Side-chain recognition in a minibinder for RdgC

A leucine on one of the target's strands offered a binder two things at once: a nonpolar side chain to lean against and a backbone to pair with. Around it lay helices bearing both hydrophobic and charged residues. The target was the recombination-associated protein RdgC from Myxococcota, possibly a single domain of it, and the binder was a 68-residue miniprotein.

Target sequence: MDYVDRIERARFLGREFLVWLWHESEAKEGVLTLSNGEACEVWLEAQLTLVGAEDEKSESKLKSAMPSASPEAKEALRQGKLPIKAKLRIARGTQTWGFLLNADTLSIASVQIPALLREENDEKFYERMELVETLETILDDLLGQFLELRTSETWDGRVMPQLRDWVRAA

Starting binder sequence: MFSKEELEELIELAEELQKKKKEIIKKVLKKKDDDDDEEEIDFSTFFMSTKSVIKFAHLADNVNEEGF

The two are predicted to dock like this:
């Protein structure tokens, strides 16, 4: 089996990551902690797409100010649907990013970066690069935290039961 | 755990993906109009580091999907 096929077979991990991120955001009122101790805000806003775990034609597409908090999104979760795409807002200090996250490919699209501080065009190019790389680093940090939990001895005994209780209580 | 050969292949894959990702982002950013104050960047690429790619691949082989 080649490594591309291996990654595609594991797309369920991206969906689990997005469920975990959604739960963490809700439970902590948007404030998550990066591995270096810095706080960031993470919100699932504007758009949310969920699919049936065994029937991906069973799709819910939600567009509102906060679809992740909506009764429709919670009902979709209770029916066994999993999030596959979400619009996220991440804030750190005065910087805010917006983007579309695809859980199946662990990719970002339509990235809105913070306002530029530089005025010179060659400086703007490097500032844009830096701001995109910062977003990727933040997301990789959050994914890394999830992957550590997913492999931890506490996953089956605490983390997964907590997620299941949250999903079913919605 | 990966064999030495499997780990080396994963590192090579992850490094090629990082290189391709950087090339895509640079190409998109070079096309930005100098007078363009838009903050949105129209690209699509994965965000994982090489470390995360390796861990993700390991999990793909060693854990099963769970239901909620």
């Amino acid at each position: 089996m080649d490594y591309v096929d291996r990654i595609e077979r594991a797309r369920f991990l991206g969906r689990e990551f997005l469920v975990w991120l959604w739960h963490e955001s809700e439970a902590k009122e948007g404030v998550l902690t990066l591995s270096n101790g810095e706080a960031c805000e993470v919100w699932l806003e504007a758009q949310l797409t969920l699919v049936g775990a065994e029937d991906e034609k069973s799709e819910s597409k939600l567009k509102s100010a906060m679809p992740s908090a909506s009764p429709e999104a919670k009902e979709a979760l209770r029916q066994g649907k999993l999030p596959i795409k979400a619009k996220l807002r991440i804030a750190r200090g005065t910087q805010t990013w917006g983007f579309l996250l695809n859980a199946d490919t662990l990719s970002i699209a339509s990235v809105q970066i913070p306002a530029l501080l530089r005025e010179e065009n060659d400086e703007k190019f490097y500032e844009r690069m830096e701001l995109v790389e910062t977003l990727e680093t933040i997301l990789d940090d959050l994914l890394g935290q999830f992957l550590e939990l997913r492999t931890s001895e506490t996953w089956d005994g605490r983390v997964m039961p907590q997620l299941r209780d949250w999903v079913r209580a919605a | 755990m990966f064999s030495k050969e499997e780990l080396e292949e994963l590192i090579e894959l992850a490094e090629e993906l990082q290189k391709k990702k950087k090339e895509i982002i640079k190409k998109v950013l070079k096309k930005k109009d100098d007078d363009d104050d838009e903050e949105e960047i129209d690209f699509s690429t994965f965000f994982m580091s090489t470390k995360s790619v390796i861990k993700f691949a390991h999990l793909a082989d060693n854990v099963n999907e769970e239901g909620f």

Every structure described here, and every gain, loss or lack of change, was computed rather than measured. Each mutant was compared with the parent sequence, meaning the best design up to that point. Edits always refer to the binder.

The first mutant combined F47A and F68A, and the modelled interface deteriorated sharply. Binder F47, in a loop, had lain among target L101, L106, L139 and L143 and hydrogen-bonded through its backbone to that strand leucine, L106. Alanine reached only target E136. At the binder's C-terminus, F68 had covered target V19, L82, M160, L163 and V167, where alanine made no lasting contact. Uncovering both nonpolar patches probably caused the loss, though their shares could not be separated.

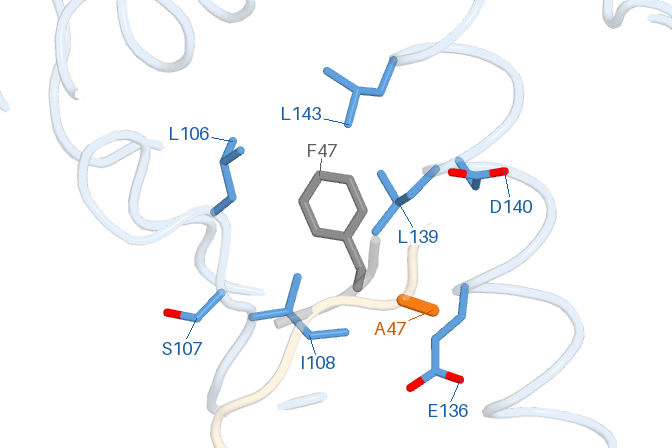
F47A beside target L106, L139 and L143, with the old side chain gray, the new one orange and target residues blue. Throughout, dashed lines are the polar contacts of just the one model drawn; the discussion ignores those that don't recur across predictions.

With E9D and A57V, the modelled interface was essentially unchanged. Position 9, in the binder's first helix, held no steady contact with either acid. In the second helix, A57 had grazed target R6, and the larger valine met target Y3, without evident benefit.

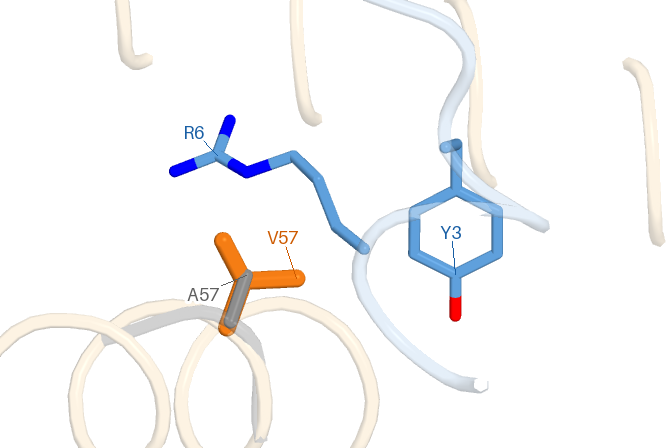
A57V with target Y3 and R6.

The loop edits D37K and F47R left the modelled interface about level. Lysine gave up the aspartate's salt bridge to target K124. Arginine abandoned the phenylalanine's leucine cluster but formed salt bridges with target E133 and E136, while binder K21 lost its own to E136. The new charge pairs may have compensated for the lost burial, an option alanine had lacked.

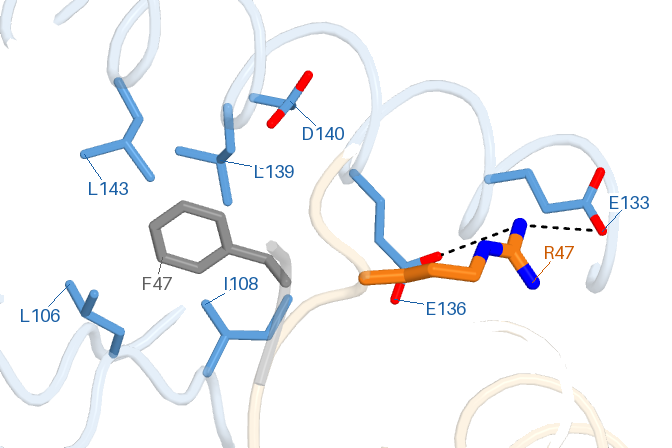
F47R with target L106, E133, E136, L139 and L143.

The next mutant carried E39N and L59M, and the modelled interface improved. In the binder's long acidic loop, asparagine kept the backbone hydrogen bond to target I113 but no longer touched A115. Neighbouring binder E38 gained contact with target L116 and a salt bridge to K124. In the second helix, methionine met the same target residues as leucine: L13, L147, R150 and T151. A resettled loop or the fit of a more flexible side chain might have helped, but neither edit was isolated. This mutant became the parent sequence.

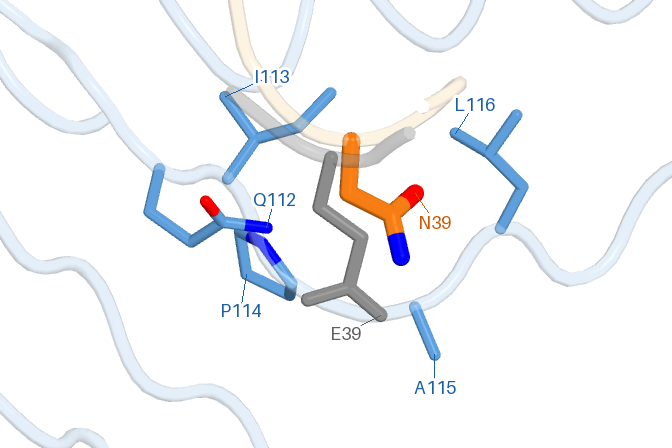
E39N with target I113, A115 and L116.

E9D together with K55R made little difference to the modelled interface. In this parent, binder E9 touched target Y3, and the shorter aspartate did not. In the second helix, arginine preserved the lysine's contact with target L147, salt bridge to E148 and hydrogen bond to T151, so either long cation appeared to serve.

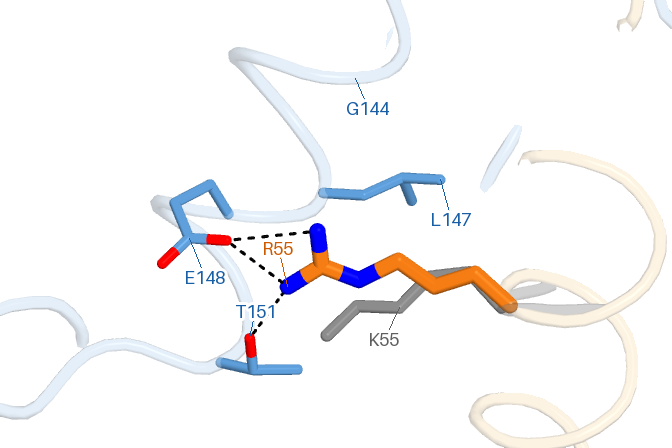
K55R with target L147, E148 and T151.

When F43H, F56G and E65I were combined, the modelled interface deteriorated severely, and the binder could no longer be placed reliably. In the parent, loop residue F43 had rested against target I108, V111 and V132, helical F56 against target I7, A10, L13 and L106, and loop residue E65 against target F12. Histidine is more polar than phenylalanine, and glycine both removes a side chain and loosens a helix. Either could have contributed, but without a dependable structure the cause remained open.

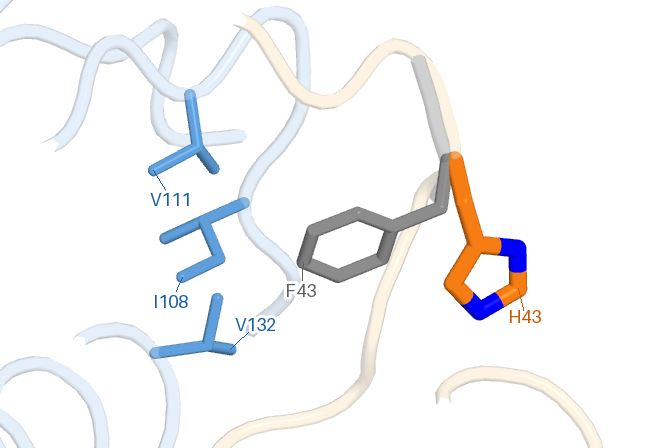
F43H with target I108, V111 and V132.

E40M and F68Y produced a comparable modelled interface. Loop residue E40 had only brushed target V111 and Q112, whereas methionine lay against both and S110. The terminal tyrosine lost contact with target E16 and a backbone hydrogen bond to R168, yet still covered the nonpolar patch, which seemed to tolerate the hydroxyl.

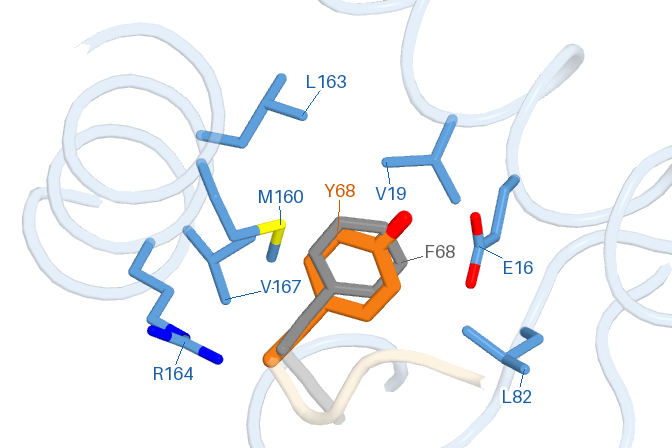
F68Y with target V19, L82, M160, L163 and V167.

With V63S and F68W, the modelled interface again held steady. Serine, in the binder's tail, kept little of the valine's contact with target F12. Tryptophan stayed against target V19, L82, M160 and L163 but lost V167 and the bond to R168. The larger ring was accommodated with no apparent advantage.

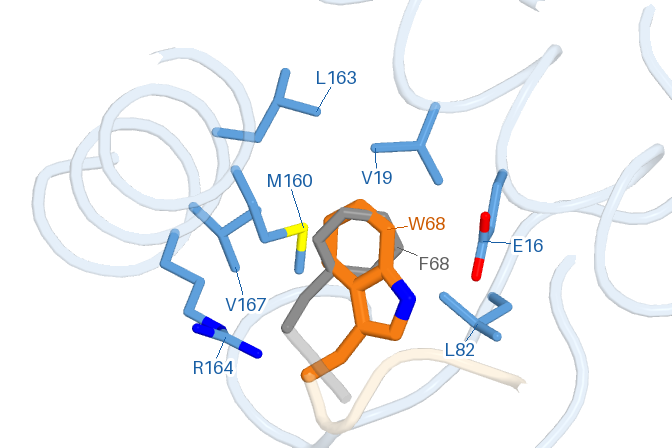
F68W with target V19, L82, M160 and L163.

The triple mutant E38S, M59L and E66L had no clear effect on the modelled interface. Serine lost the loop's contact with target L116 and its salt bridges to K124 and R128, while leucine at 59 lost target L13. In the tail, L66 exchanged a salt bridge to target R150 and a hydrogen bond to W155 for nonpolar contact with those residues and M160, and removed a negative charge near target D156. Gains and losses may have cancelled, so this reversal at 59 did not settle the value of methionine.

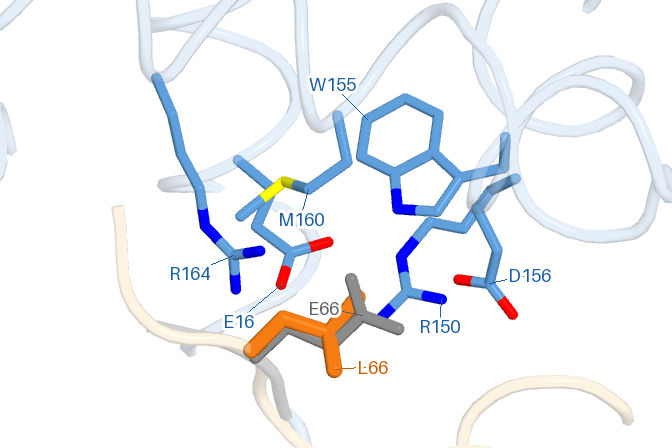
E66L with target R150, W155, D156 and M160.

After K32R and F68L, the modelled interface was much as before. Arginine, in the long loop, lay against target R128 as lysine had, with the like charges now close. The terminal leucine retained only target V19 and M160. Evidently an aromatic ring was not required there, and partial nonpolar cover may have sufficed.

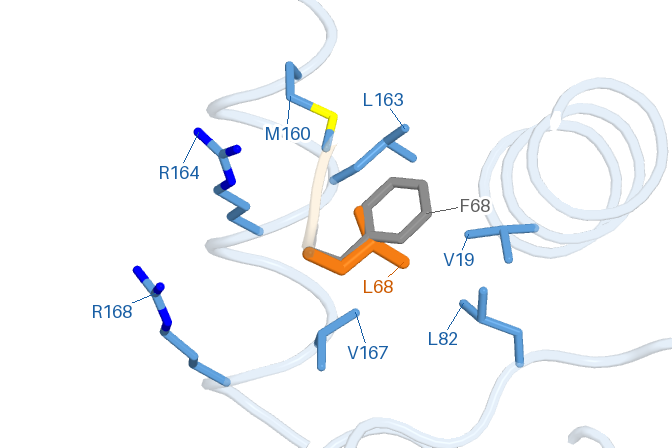
F68L with target V19, L82, M160 and V167.

F43T was paired with F47M, and the modelled interface deteriorated. The small, polar threonine lost target V111 and V132 and merely skimmed I108, A109 and S110. Methionine kept the backbone bond to target L106 and contact with L139 and L143, but lost L101, S107, E136 and D140. Since position 47 had tolerated arginine, position 43 was a plausible source of the loss, although methionine formed no compensating salt bridges and could also have contributed.

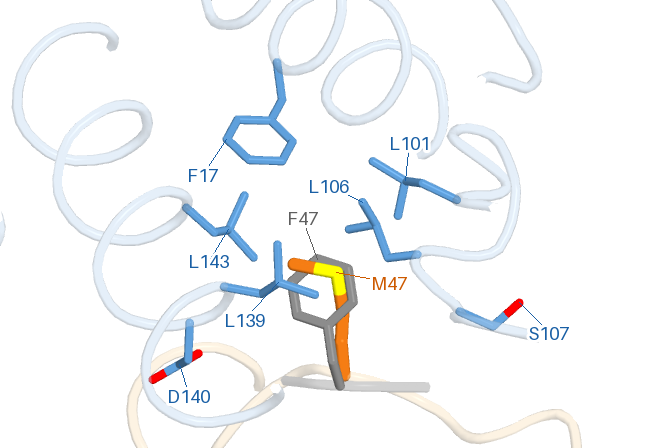
F47M with target L101, L106, L139 and L143.

E6H and K26W, both in the first helix, left the modelled interface effectively the same. Histidine retained a hydrogen bond to target Y3 through its backbone, which needs no particular side chain. Tryptophan added target F125 to the lysine's contact with M129, but the extra nonpolar contact brought no discernible gain.

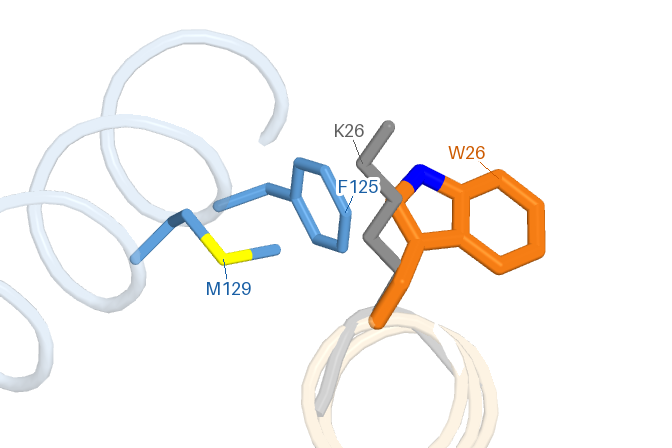
K26W with target F125 and M129.

With K55E and F56A, adjacent in the second helix, the modelled interface deteriorated. Glutamate still touched target L147 but lost the salt bridge to E148 and the hydrogen bond to T151. Alanine withdrew from target I7, L13 and L106 and scarcely reached A10. Both the charge reversal beside an acid and the vacated hydrophobic space were credible causes.

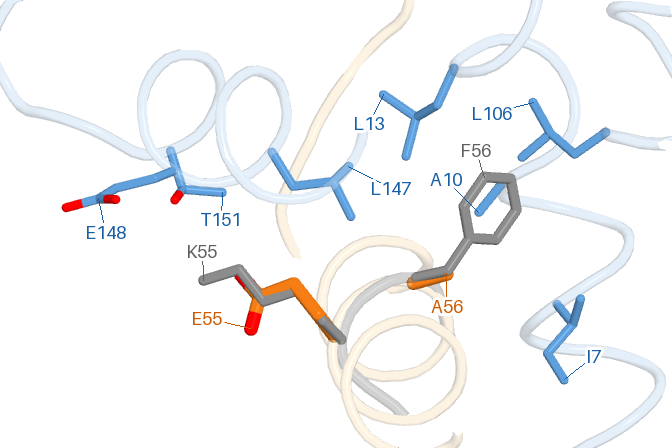
K55E and F56A with target I7, A10, L13, L106, L147, E148 and T151.

The mutant bearing E9F and M59Q showed a deterioration of the modelled interface. Phenylalanine lost the glutamate's contact with target Y3. Glutamine hydrogen-bonded to the backbone of target L147 but lost L13 and R150, and binder K55 lost its bond to target T151. Because E9D had shed the same Y3 contact harmlessly, the likelier cause was a polar amide in a site suited to leucine or methionine, though E9F could not be excluded.

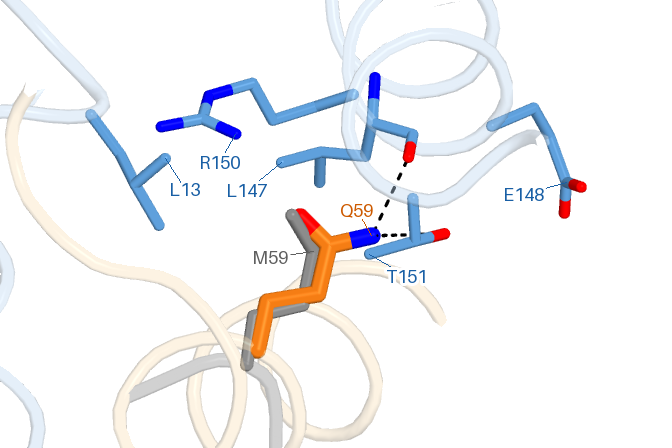
M59Q with target L13, L147, R150 and T151.

E40K, F56Y and G67S were neutral for the modelled interface. Lysine, like glutamate, only glanced off target V111 and Q112, and serine kept the tail's backbone bond to target R164. Tyrosine preserved the phenylalanine's contacts and added a hydrogen bond to the backbone of target A10. Unlike glycine and alanine, it retained the ring that presumably filled this site.

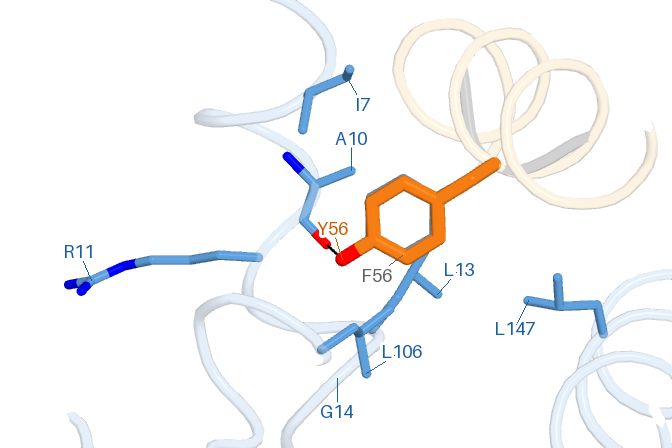
F56Y with target I7, A10, L13 and L106.

With K32R, E40P and S44E, the modelled interface improved. Arginine again lay close to target R128. Proline settled against target S110 and may have stiffened the loop approaching the binder's short strand. On that strand, S44 had made only faint contact, whereas glutamate hydrogen-bonded to target S107 and rested against A109. Binder D34 gained hydrogen bonds to target N121 and K124, while binder E38 lost L116 and its K124 salt bridge. K32R had appeared in a neutral mutant, which pointed toward the other edits without isolating either. All three were carried forward.

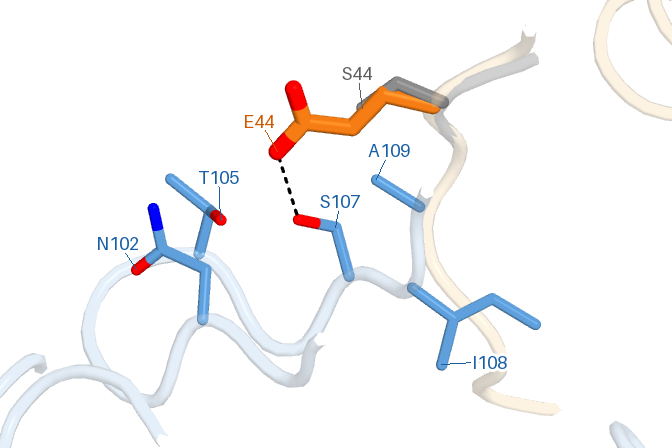
S44E with target S107 and A109.

This last mutant was the best overall. It differed from the start by K32R, E39N, E40P, S44E and L59M, and its modelled interface was confidently predicted and greatly improved.

Final binder sequence: MFSKEELEELIELAEELQKKKKEIIKKVLKKRDDDDDENPIDFETFFMSTKSVIKFAHMADNVNEEGF

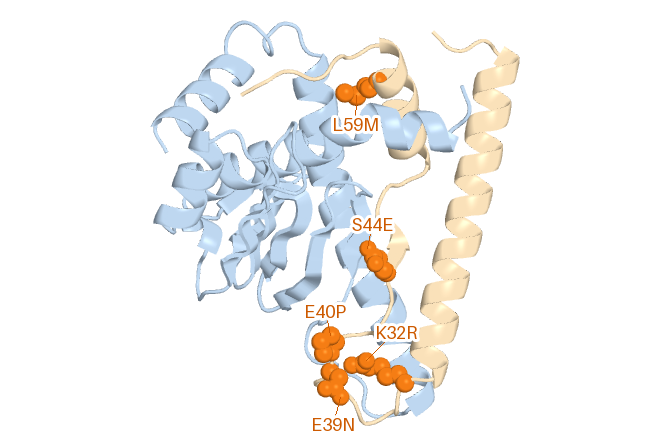
The final complex, with the target pale blue, the binder pale orange and the side chains that differ from the start as orange spheres.

The predictions favored a binder that paired its backbone with target L106, I108 and V111 and covered the surrounding nonpolar patches. That meant phenylalanine at binder 43 against target V111 and V132, phenylalanine or tyrosine at 56 against target I7, A10, L13 and L106, and methionine or leucine at 59 against target L147. Position 47 suited phenylalanine in the leucine cluster, or arginine turned toward target E133 and E136. Position 68 accepted aromatics or leucine near target V19 and M160. Among polar contacts, the predictions favored a cation at 55 beside target E148, and glutamate at 44 in company with proline at 40.

The choices to avoid, all inferred from combined edits, were alanine at both 47 and 68, smaller polar residues at 43, glycine or alanine at 56, an acid at 55 and glutamine at 59. Added bulk at 26, 57 or 68 brought no predicted gain.